The target is a DUF4367 domain-containing protein from Flavobacterium sp. 316, possibly one domain of the full protein. The binder is a helical minibinder of 76 residues.

Target sequence: MSTKNMSTQKFKGYNNLNRNNYNYTFVIPNGYEINVIEGGSEWKEKQFKYTDSSILYINNEKGVPTINYENIMSDTLSIKESFLSNASQDILTISGIDSQGKYWKNIKYKEINIGYLNVTEDKLKEFDEILSSLK

Starting binder: LFFLFLVRQLMRLGNPSPEAIKFLRKELKEYIEYAEKNGIDTGAYRKYLDEDVNVSTKEMLQDLNDFAESVERQIQ

The site on the target includes strand residues such as Ile37, Gly39, Gly40, Trp43, Glu45 and Gln47, a loop running from Glu61 to Asn68, and a helical region carrying Tyr69, Ile72, Met73 and Lys80. The binder starts with its first helix across this surface, its second beside the target's helical region, and its fourth near target Gly39.

All structures and effects on binding here come from computation, not experiment. Each variant is built on, and compared with, the best design so far, which I call the working design.

## Variant 1: p.Leu13Ala and p.Val53Pro

Carrying p.Leu13Ala and p.Val53Pro, the binder is predicted to attach less firmly. Binder Leu13, in the first helix, rests against target Asn68 and Tyr69, whereas alanine reaches only Tyr69. Nearby, the backbone hydrogen bonds from binder Arg12 to target Gln47 and from binder Gly14 to target Tyr69 disappear. Binder position 53 is in a loop with no lasting target contact either way, so suspicion falls on the shortened leucine.

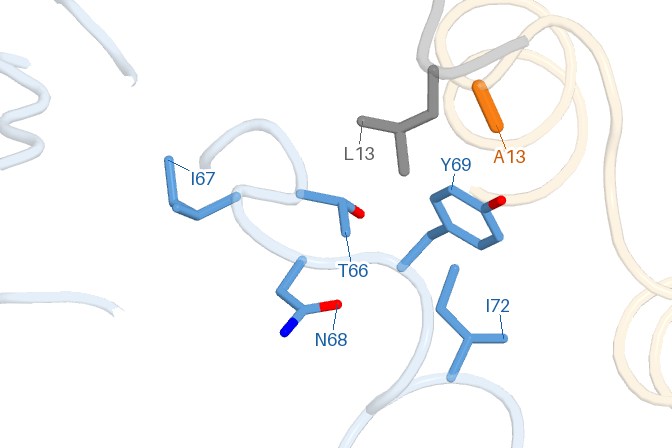
Binder p.Leu13Ala beside target Asn68 and Tyr69, with the old side chain gray, the new one orange and target residues blue. Dashes in these pictures mark polar contacts in a single prediction; the text goes by what most predictions agree on, which may be fewer bonds.

## Variant 2: p.Phe2Gln and p.Gly14Ile

With p.Phe2Gln and p.Gly14Ile, computed binding is far worse, and no reliable complex emerges. Binder Phe2 normally lies on target Ile79, Lys80 and Phe83, a largely greasy surface that may suit glutamine poorly. Binder Gly14 sits just past the first helix, its backbone bonded to target Tyr69, and isoleucine may not allow the same turn. Either change could be responsible.

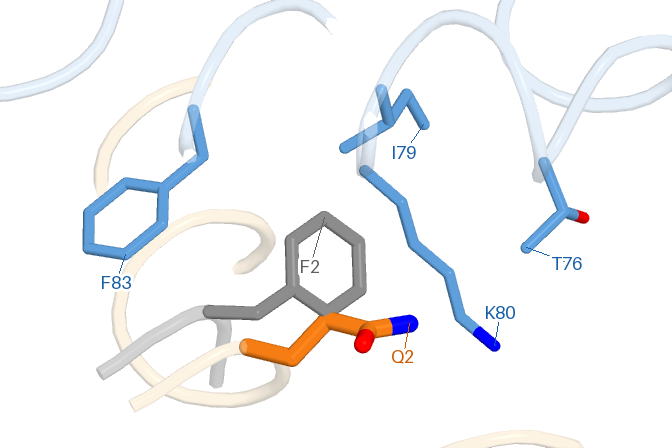
Binder p.Phe2Gln near target Ile79, Lys80 and Phe83.

## Variant 3: p.Leu6Asp

Applied alone, p.Leu6Asp yields a much looser predicted binder, with no dependable placement on the target. Binder Leu6 only grazes target Ile72, so lost contact hardly explains this. More likely, a charge is costly in these nonpolar surroundings, or aspartate, a poor helix former, unsettles the first helix.

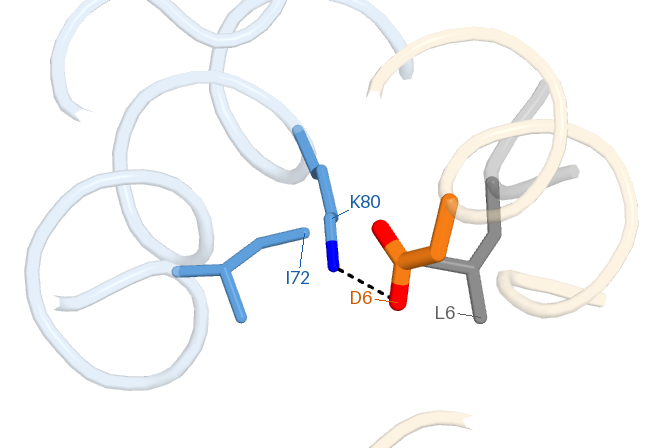
Binder p.Leu6Asp near target Ile72 and Lys80.

## Variant 4: p.Leu6Met and p.Arg73Ser

Modelled binding with p.Leu6Met and p.Arg73Ser trails that of the working design. Binder Leu6 brushes target Ile72, and binder Arg73, in the fourth helix, brushes target Glu42. Neither replacement keeps a steady contact. Binder Phe5 also loses target Ile79, while binder Leu13 picks up target Ile67. These small shifts do not single out a cause.

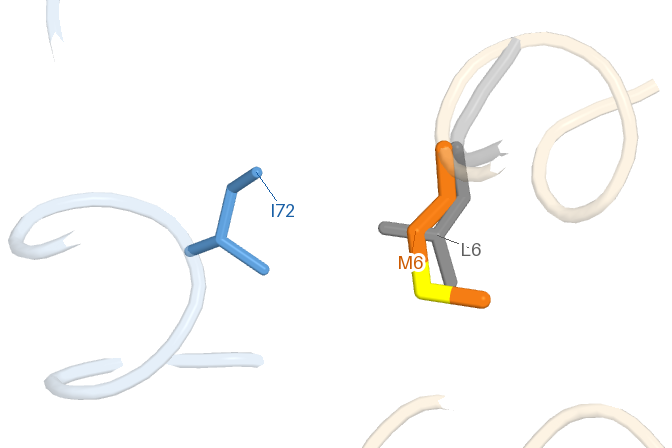
Binder p.Leu6Met near target Ile72.

## Variant 5: p.Glu27Gly and p.Glu69Tyr

Given p.Glu27Gly and p.Glu69Tyr, the binder is expected to hold far less firmly, and its position becomes uncertain. Binder Glu27 lightly touches target Lys80, and binder Glu69 skims the target from Gly39 to Trp43. Glycine could weaken the second helix, or tyrosine could crowd the fourth against the target, but the pairing prevents a choice.

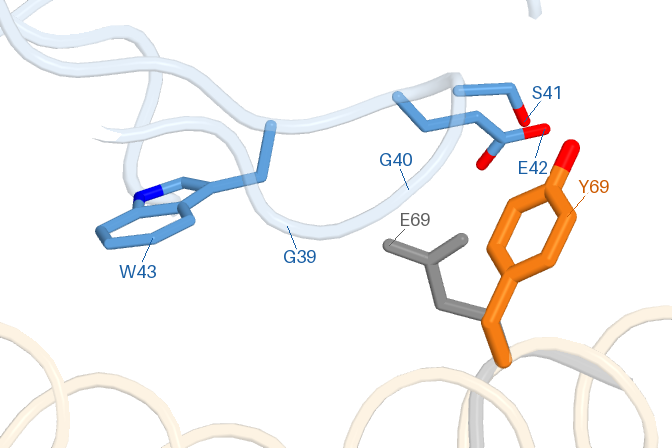
Binder p.Glu69Tyr, laid onto the earlier design's pose, beside target Gly39 through Trp43.

## Variant 6: p.Leu13Ala

Tested by itself against the working design, p.Leu13Ala has worse computed binding. As in variant 1, alanine loses target Asn68, binder Leu10 stops packing on target Tyr69, and the backbone bonds of binder Arg12 and Gly14 to the target go. A new salt bridge from binder Arg73 to target Glu42 does not make up for it. The earlier loss therefore needs no help from the proline. Leucine seems to seat the end of the helix so that its neighbours can bond.

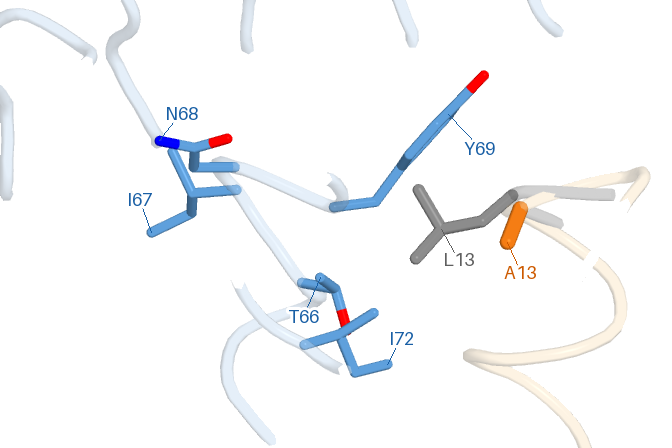
Binder p.Leu13Ala with target Thr66, Ile67, Asn68, Tyr69 and Ile72.

## Variant 7: p.Ala20Arg and p.Gln76Gly

Together, p.Ala20Arg and p.Gln76Gly yield a far looser binder in the model. Binder Ala20, in the second helix, sits against target Tyr69. Arginine keeps that contact and adds a salt bridge to target Glu70, but binder Gly14 loses its bond to target Tyr69, binder Leu13 loses target Asn68, and binder Phe5 loses target Ile79. The long side chain may push the interface out of register. Binder position 76 has no steady target contact, though its change cannot be excluded.

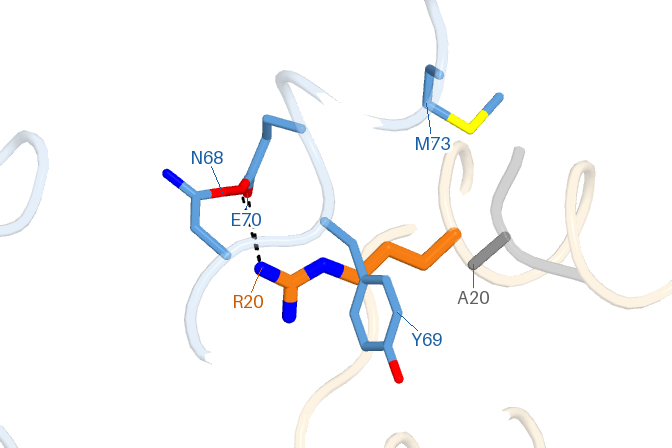
Binder p.Ala20Arg near target Tyr69, Glu70 and Met73.

## Variant 8: p.Arg12Thr

Predicted binding with p.Arg12Thr falls far behind the working design, and no convincing complex remains. Binder Arg12 lies against target Trp43, Glu45 and Pro65, forms a salt bridge with Glu45, and hydrogen bonds to the backbone of Thr66. Its own backbone bonds to target Gln47. Threonine has neither the reach nor the charge to tie the target's strand and loop together this way.

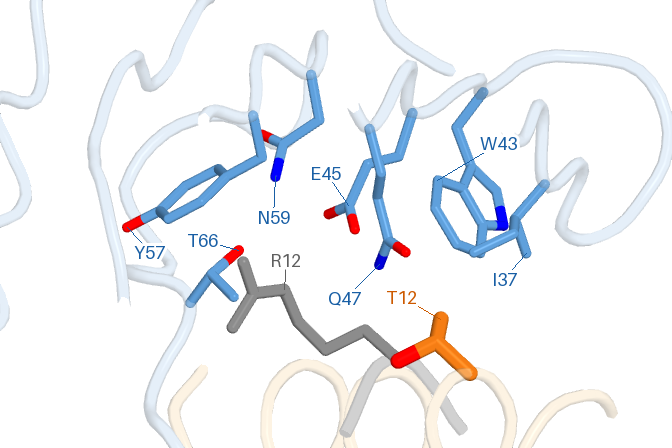
Binder p.Arg12Thr among target Trp43, Glu45, Gln47 and Thr66.

## Variant 9: p.Phe5His and p.Glu19Asp

Carrying p.Phe5His and p.Glu19Asp, the binder should attach less firmly, according to the model. Binder Phe5 covers target Glu61, Gly63, Val64, Ile79 and Phe83. Histidine gains a hydrogen bond to Glu61 but gives up Val64 and Ile79. At binder position 19, aspartate touches target Met73 just as glutamate does. Lost nonpolar packing at position 5 is the likelier cause, though it is not isolated.

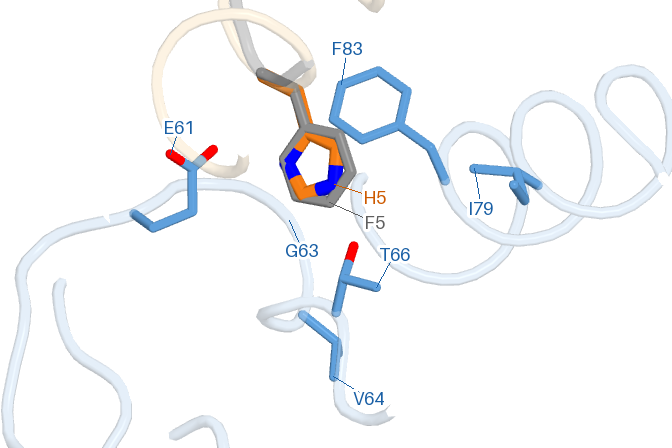
Binder p.Phe5His near target Glu61, Val64, Ile79 and Phe83.

## Variant 10: p.Phe2Tyr and p.Gln9Ala

The combination of p.Phe2Tyr and p.Gln9Ala is judged far worse in predicted binding, with no trustworthy docked arrangement. Tyrosine adds a hydroxyl where binder Phe2 meets target Ile79 and Phe83. Alanine removes the amide with which binder Gln9 bonds to the backbone of target Thr66. Losing that bond looks the more drastic step, but either could contribute.

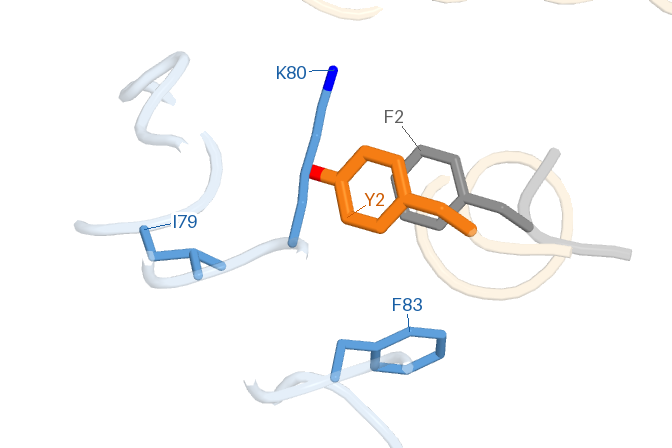
Binder p.Phe2Tyr beside target Ile79, Lys80 and Phe83.

## Variant 11: p.Asn65Val

Applied alone, p.Asn65Val yields a much tighter predicted binder. Binder Asn65, in the fourth helix, touches target Gly39, and valine covers both Gly39 and Gly40. Around it, binder Arg8 gains a hydrogen bond to the backbone of target Gly39, binder Met11 packs on that glycine, and binder Glu69 packs on target Gly40. Glycines leave the backbone exposed, and a compact nonpolar branch plausibly fits there better than an amide that must shed water. This becomes the working design.

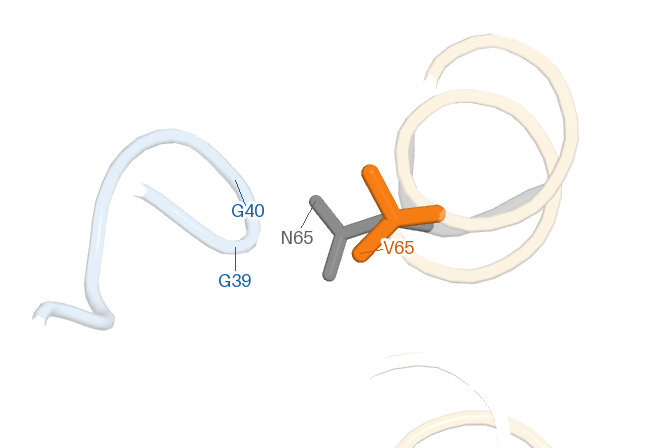
Binder p.Asn65Val against target Gly39 and Gly40.

## Variant 12: p.Arg12Leu

Computed binding with p.Arg12Leu lags far behind the new working design, and the binder has no reliable placement. Leucine could offer nonpolar surface to target Trp43 and Pro65, but its side chain cannot pair with target Glu45 or bond to the backbone of target Thr66. Hydrophobic bulk apparently does not replace arginine's polar tip.

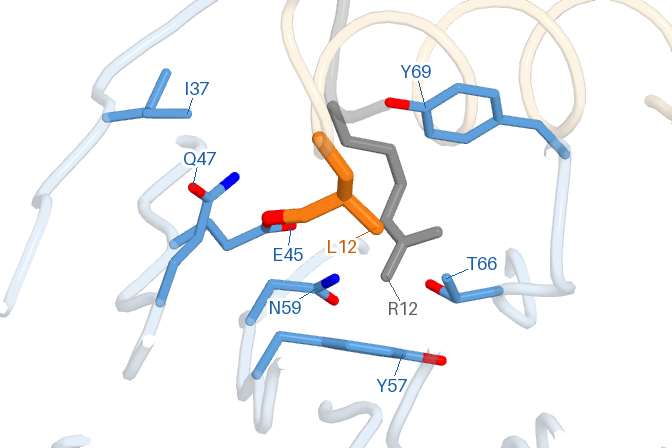
Binder p.Arg12Leu near target Glu45, Gln47 and Thr66.

## Variant 13: p.Leu13Met and p.Glu27Asp

With p.Leu13Met and p.Glu27Asp, the binder is predicted to attach far less firmly. In the working design, binder Leu13 contacts target Thr66, Asn68 and Tyr69. Methionine keeps only Tyr69, and the bond from binder Gly14 to that tyrosine is lost, as it is with alanine. Binder Glu27 now forms a salt bridge with target Lys80, which the shorter aspartate does not maintain. Both changes are conservative on paper, yet each loses contacts and may share the cost.

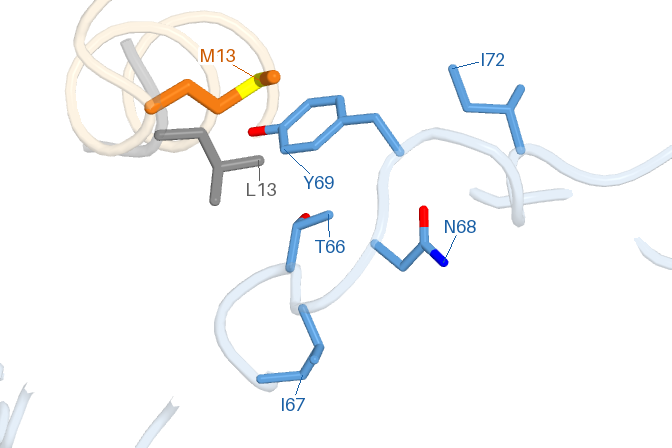
Binder p.Leu13Met near target Thr66, Asn68 and Tyr69.

## Variant 14: p.Phe5Asp and p.Val65Asn

Set against the working design, p.Phe5Asp with p.Val65Asn has far worse modelled binding and no settled pose. Aspartate replaces the ring lying on target Val64, Ile79 and Phe83 and brings negative charge near target Glu61. Asparagine undoes the gain over the target's glycines. That reversal alone should be costly, so the aspartate's share is unknown.

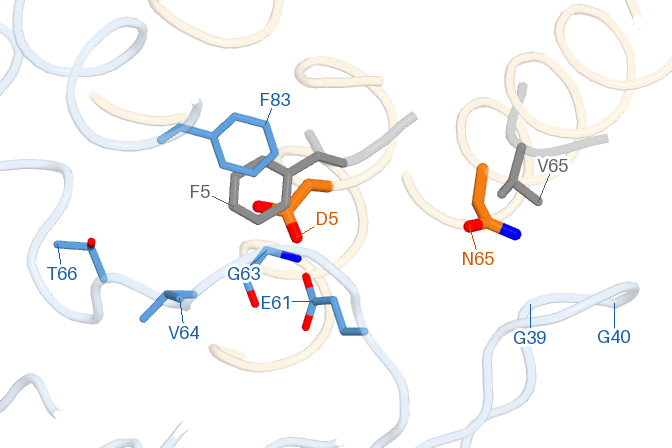
Binder p.Phe5Asp and p.Val65Asn with target Gly39, Gly40, Glu61, Val64 and Phe83.

## Variant 15: p.Arg12Lys and p.Ala20Leu

Introducing p.Arg12Lys and p.Ala20Leu yields a far weaker predicted binder that cannot be placed with confidence. Lysine keeps the charge but lacks arginine's flat, branched tip, so it may not engage target Glu45 and Thr66 together. Leucine adds bulk where binder Ala20 meets target Tyr69. With both present, this is not a clean test of lysine.

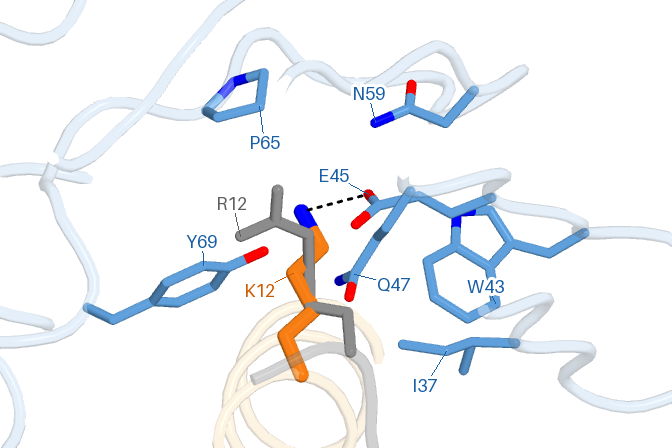
Binder p.Arg12Lys near target Trp43, Glu45, Gln47 and Pro65.

## Variant 16: p.Arg12Tyr and p.Glu19Tyr

Expected binding with p.Arg12Tyr and p.Glu19Tyr falls far short of the working design, again without a credible complex. Tyrosine at binder position 12 cannot form the salt bridge to target Glu45, which fits the other results there. The second tyrosine replaces a glutamate resting on target Met73, and its effect cannot be separated.

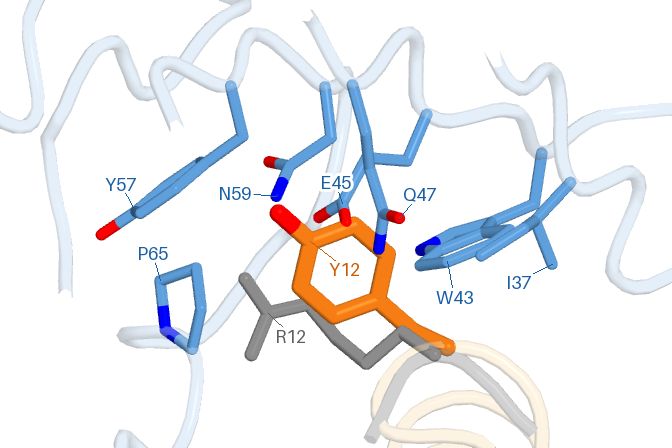
Binder p.Arg12Tyr, laid onto the earlier design's pose, near target Trp43, Glu45 and Pro65.

## Variant 17: p.Phe2Met and p.Leu10Tyr

Carrying p.Phe2Met and p.Leu10Tyr, the binder is predicted to attach more firmly. Binder Leu10 packs on target Tyr69, while tyrosine also reaches target Ile72 and bonds to Tyr69 through its backbone. Methionine at binder position 2 keeps target Lys80 but releases Ile79 and Phe83, and binder Glu30 loses a salt bridge to that lysine.

Meanwhile, binder Phe5 and Gln9 add contacts with target Thr66, and binder Ala20 meets target Met73. The larger ring may fill the space beside the target's helix better, but neither change is tested alone. Both carry forward into the working design.

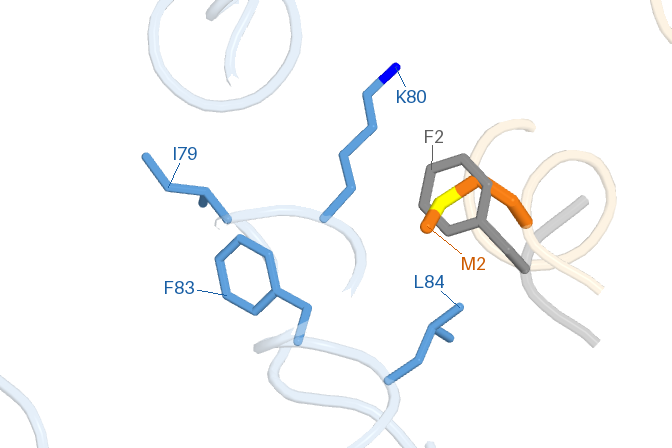
Binder p.Phe2Met near target Ile79, Lys80 and Phe83.

## Variant 18: p.Phe5Arg and p.Gln9Met

For p.Phe5Arg with p.Gln9Met, computed binding is far worse and the docking is unreliable. Binder Phe5 now lies along target Glu61, Gly63, Val64 and Thr66, and binder Gln9 hydrogen bonds to Glu61 and Thr66. Arginine might pair with the glutamate but sacrifices the ring, and methionine cannot reproduce the amide's bonds. Either could loosen the hold on this loop.

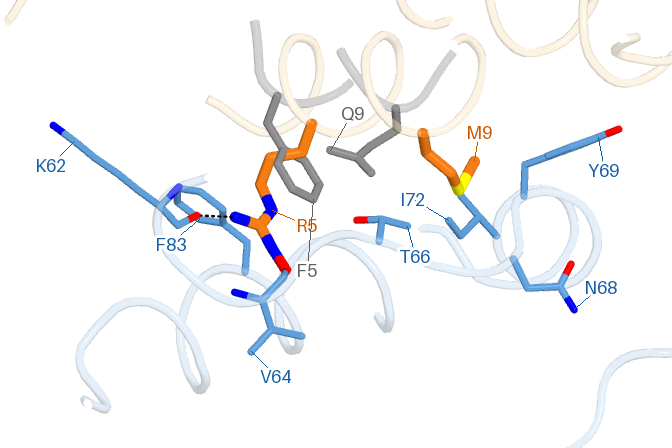
Binder p.Phe5Arg and p.Gln9Met near target Val64, Thr66 and Phe83.

## Variant 19: p.Val65Ala

On its own, p.Val65Ala yields a much looser binder in the model, with no dependable pose. Binder Val65 rests on target Gly39, and alanine is presumably too short to fill that space. Taken with the asparagine result, this suggests the position needs both nonpolar character and enough bulk.

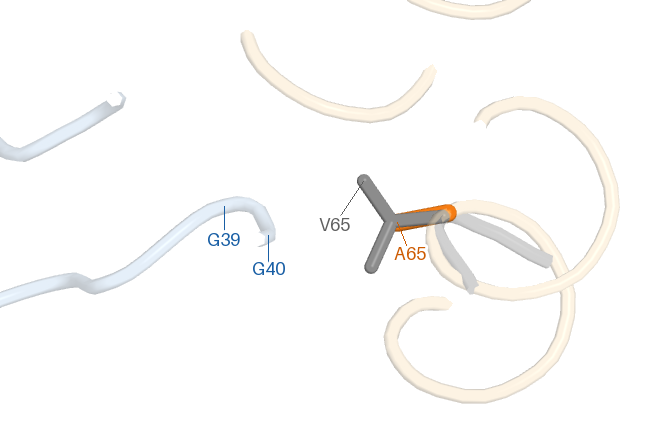
Binder p.Val65Ala, laid onto the earlier design's pose, beside target Gly39 and Gly40.

## What this target wants

The best design is variant 17, carrying p.Phe2Met, p.Leu10Tyr and p.Asn65Val. Its predicted binding is far better than the starting binder's, and its interface is modelled with confidence.

Final binder: LMFLFLVRQYMRLGNPSPEAIKFLRKELKEYIEYAEKNGIDTGAYRKYLDEDVNVSTKEMLQDLVDFAESVERQIQ

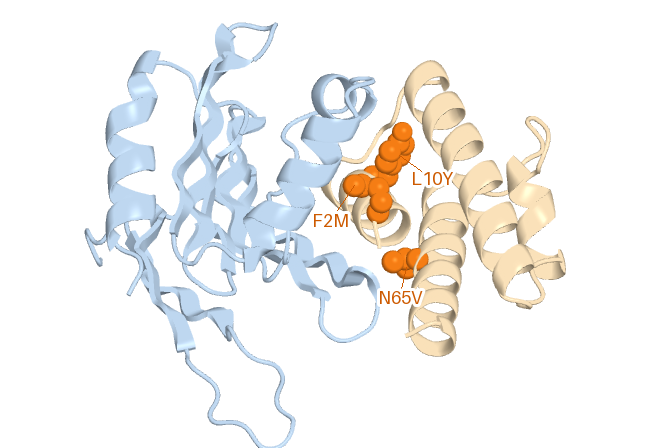
The final complex, with the target pale blue, the binder pale orange and side chains that differ from the start as orange spheres.

The predictions favor a first helix anchored by binder Arg12, which links target Trp43, Glu45 and the Thr66 backbone, and by binder Leu13, which fits against target Asn68 and Tyr69. They also favor a compact, branched, nonpolar residue at binder position 65, where valine covers target Gly39. Single changes support all three positions, and also argue against aspartate at binder position 6.

On evidence from paired changes, the predictions favor binder Phe5 and Gln9 for packing and hydrogen bonding along the target's loop, and binder Gly14 and a small Ala20 beside target Tyr69. Binder Tyr10, against target Tyr69 and Ile72, is favored in combination with Met2.

They disfavor replacing binder Arg12, shrinking binder positions 13 or 65, and probably putting polar side chains at position 5 or bulky ones at position 20. Above all, avoid trading close packing for an extra salt bridge or hydrogen bond, since the variants that do so here have weaker predicted binding.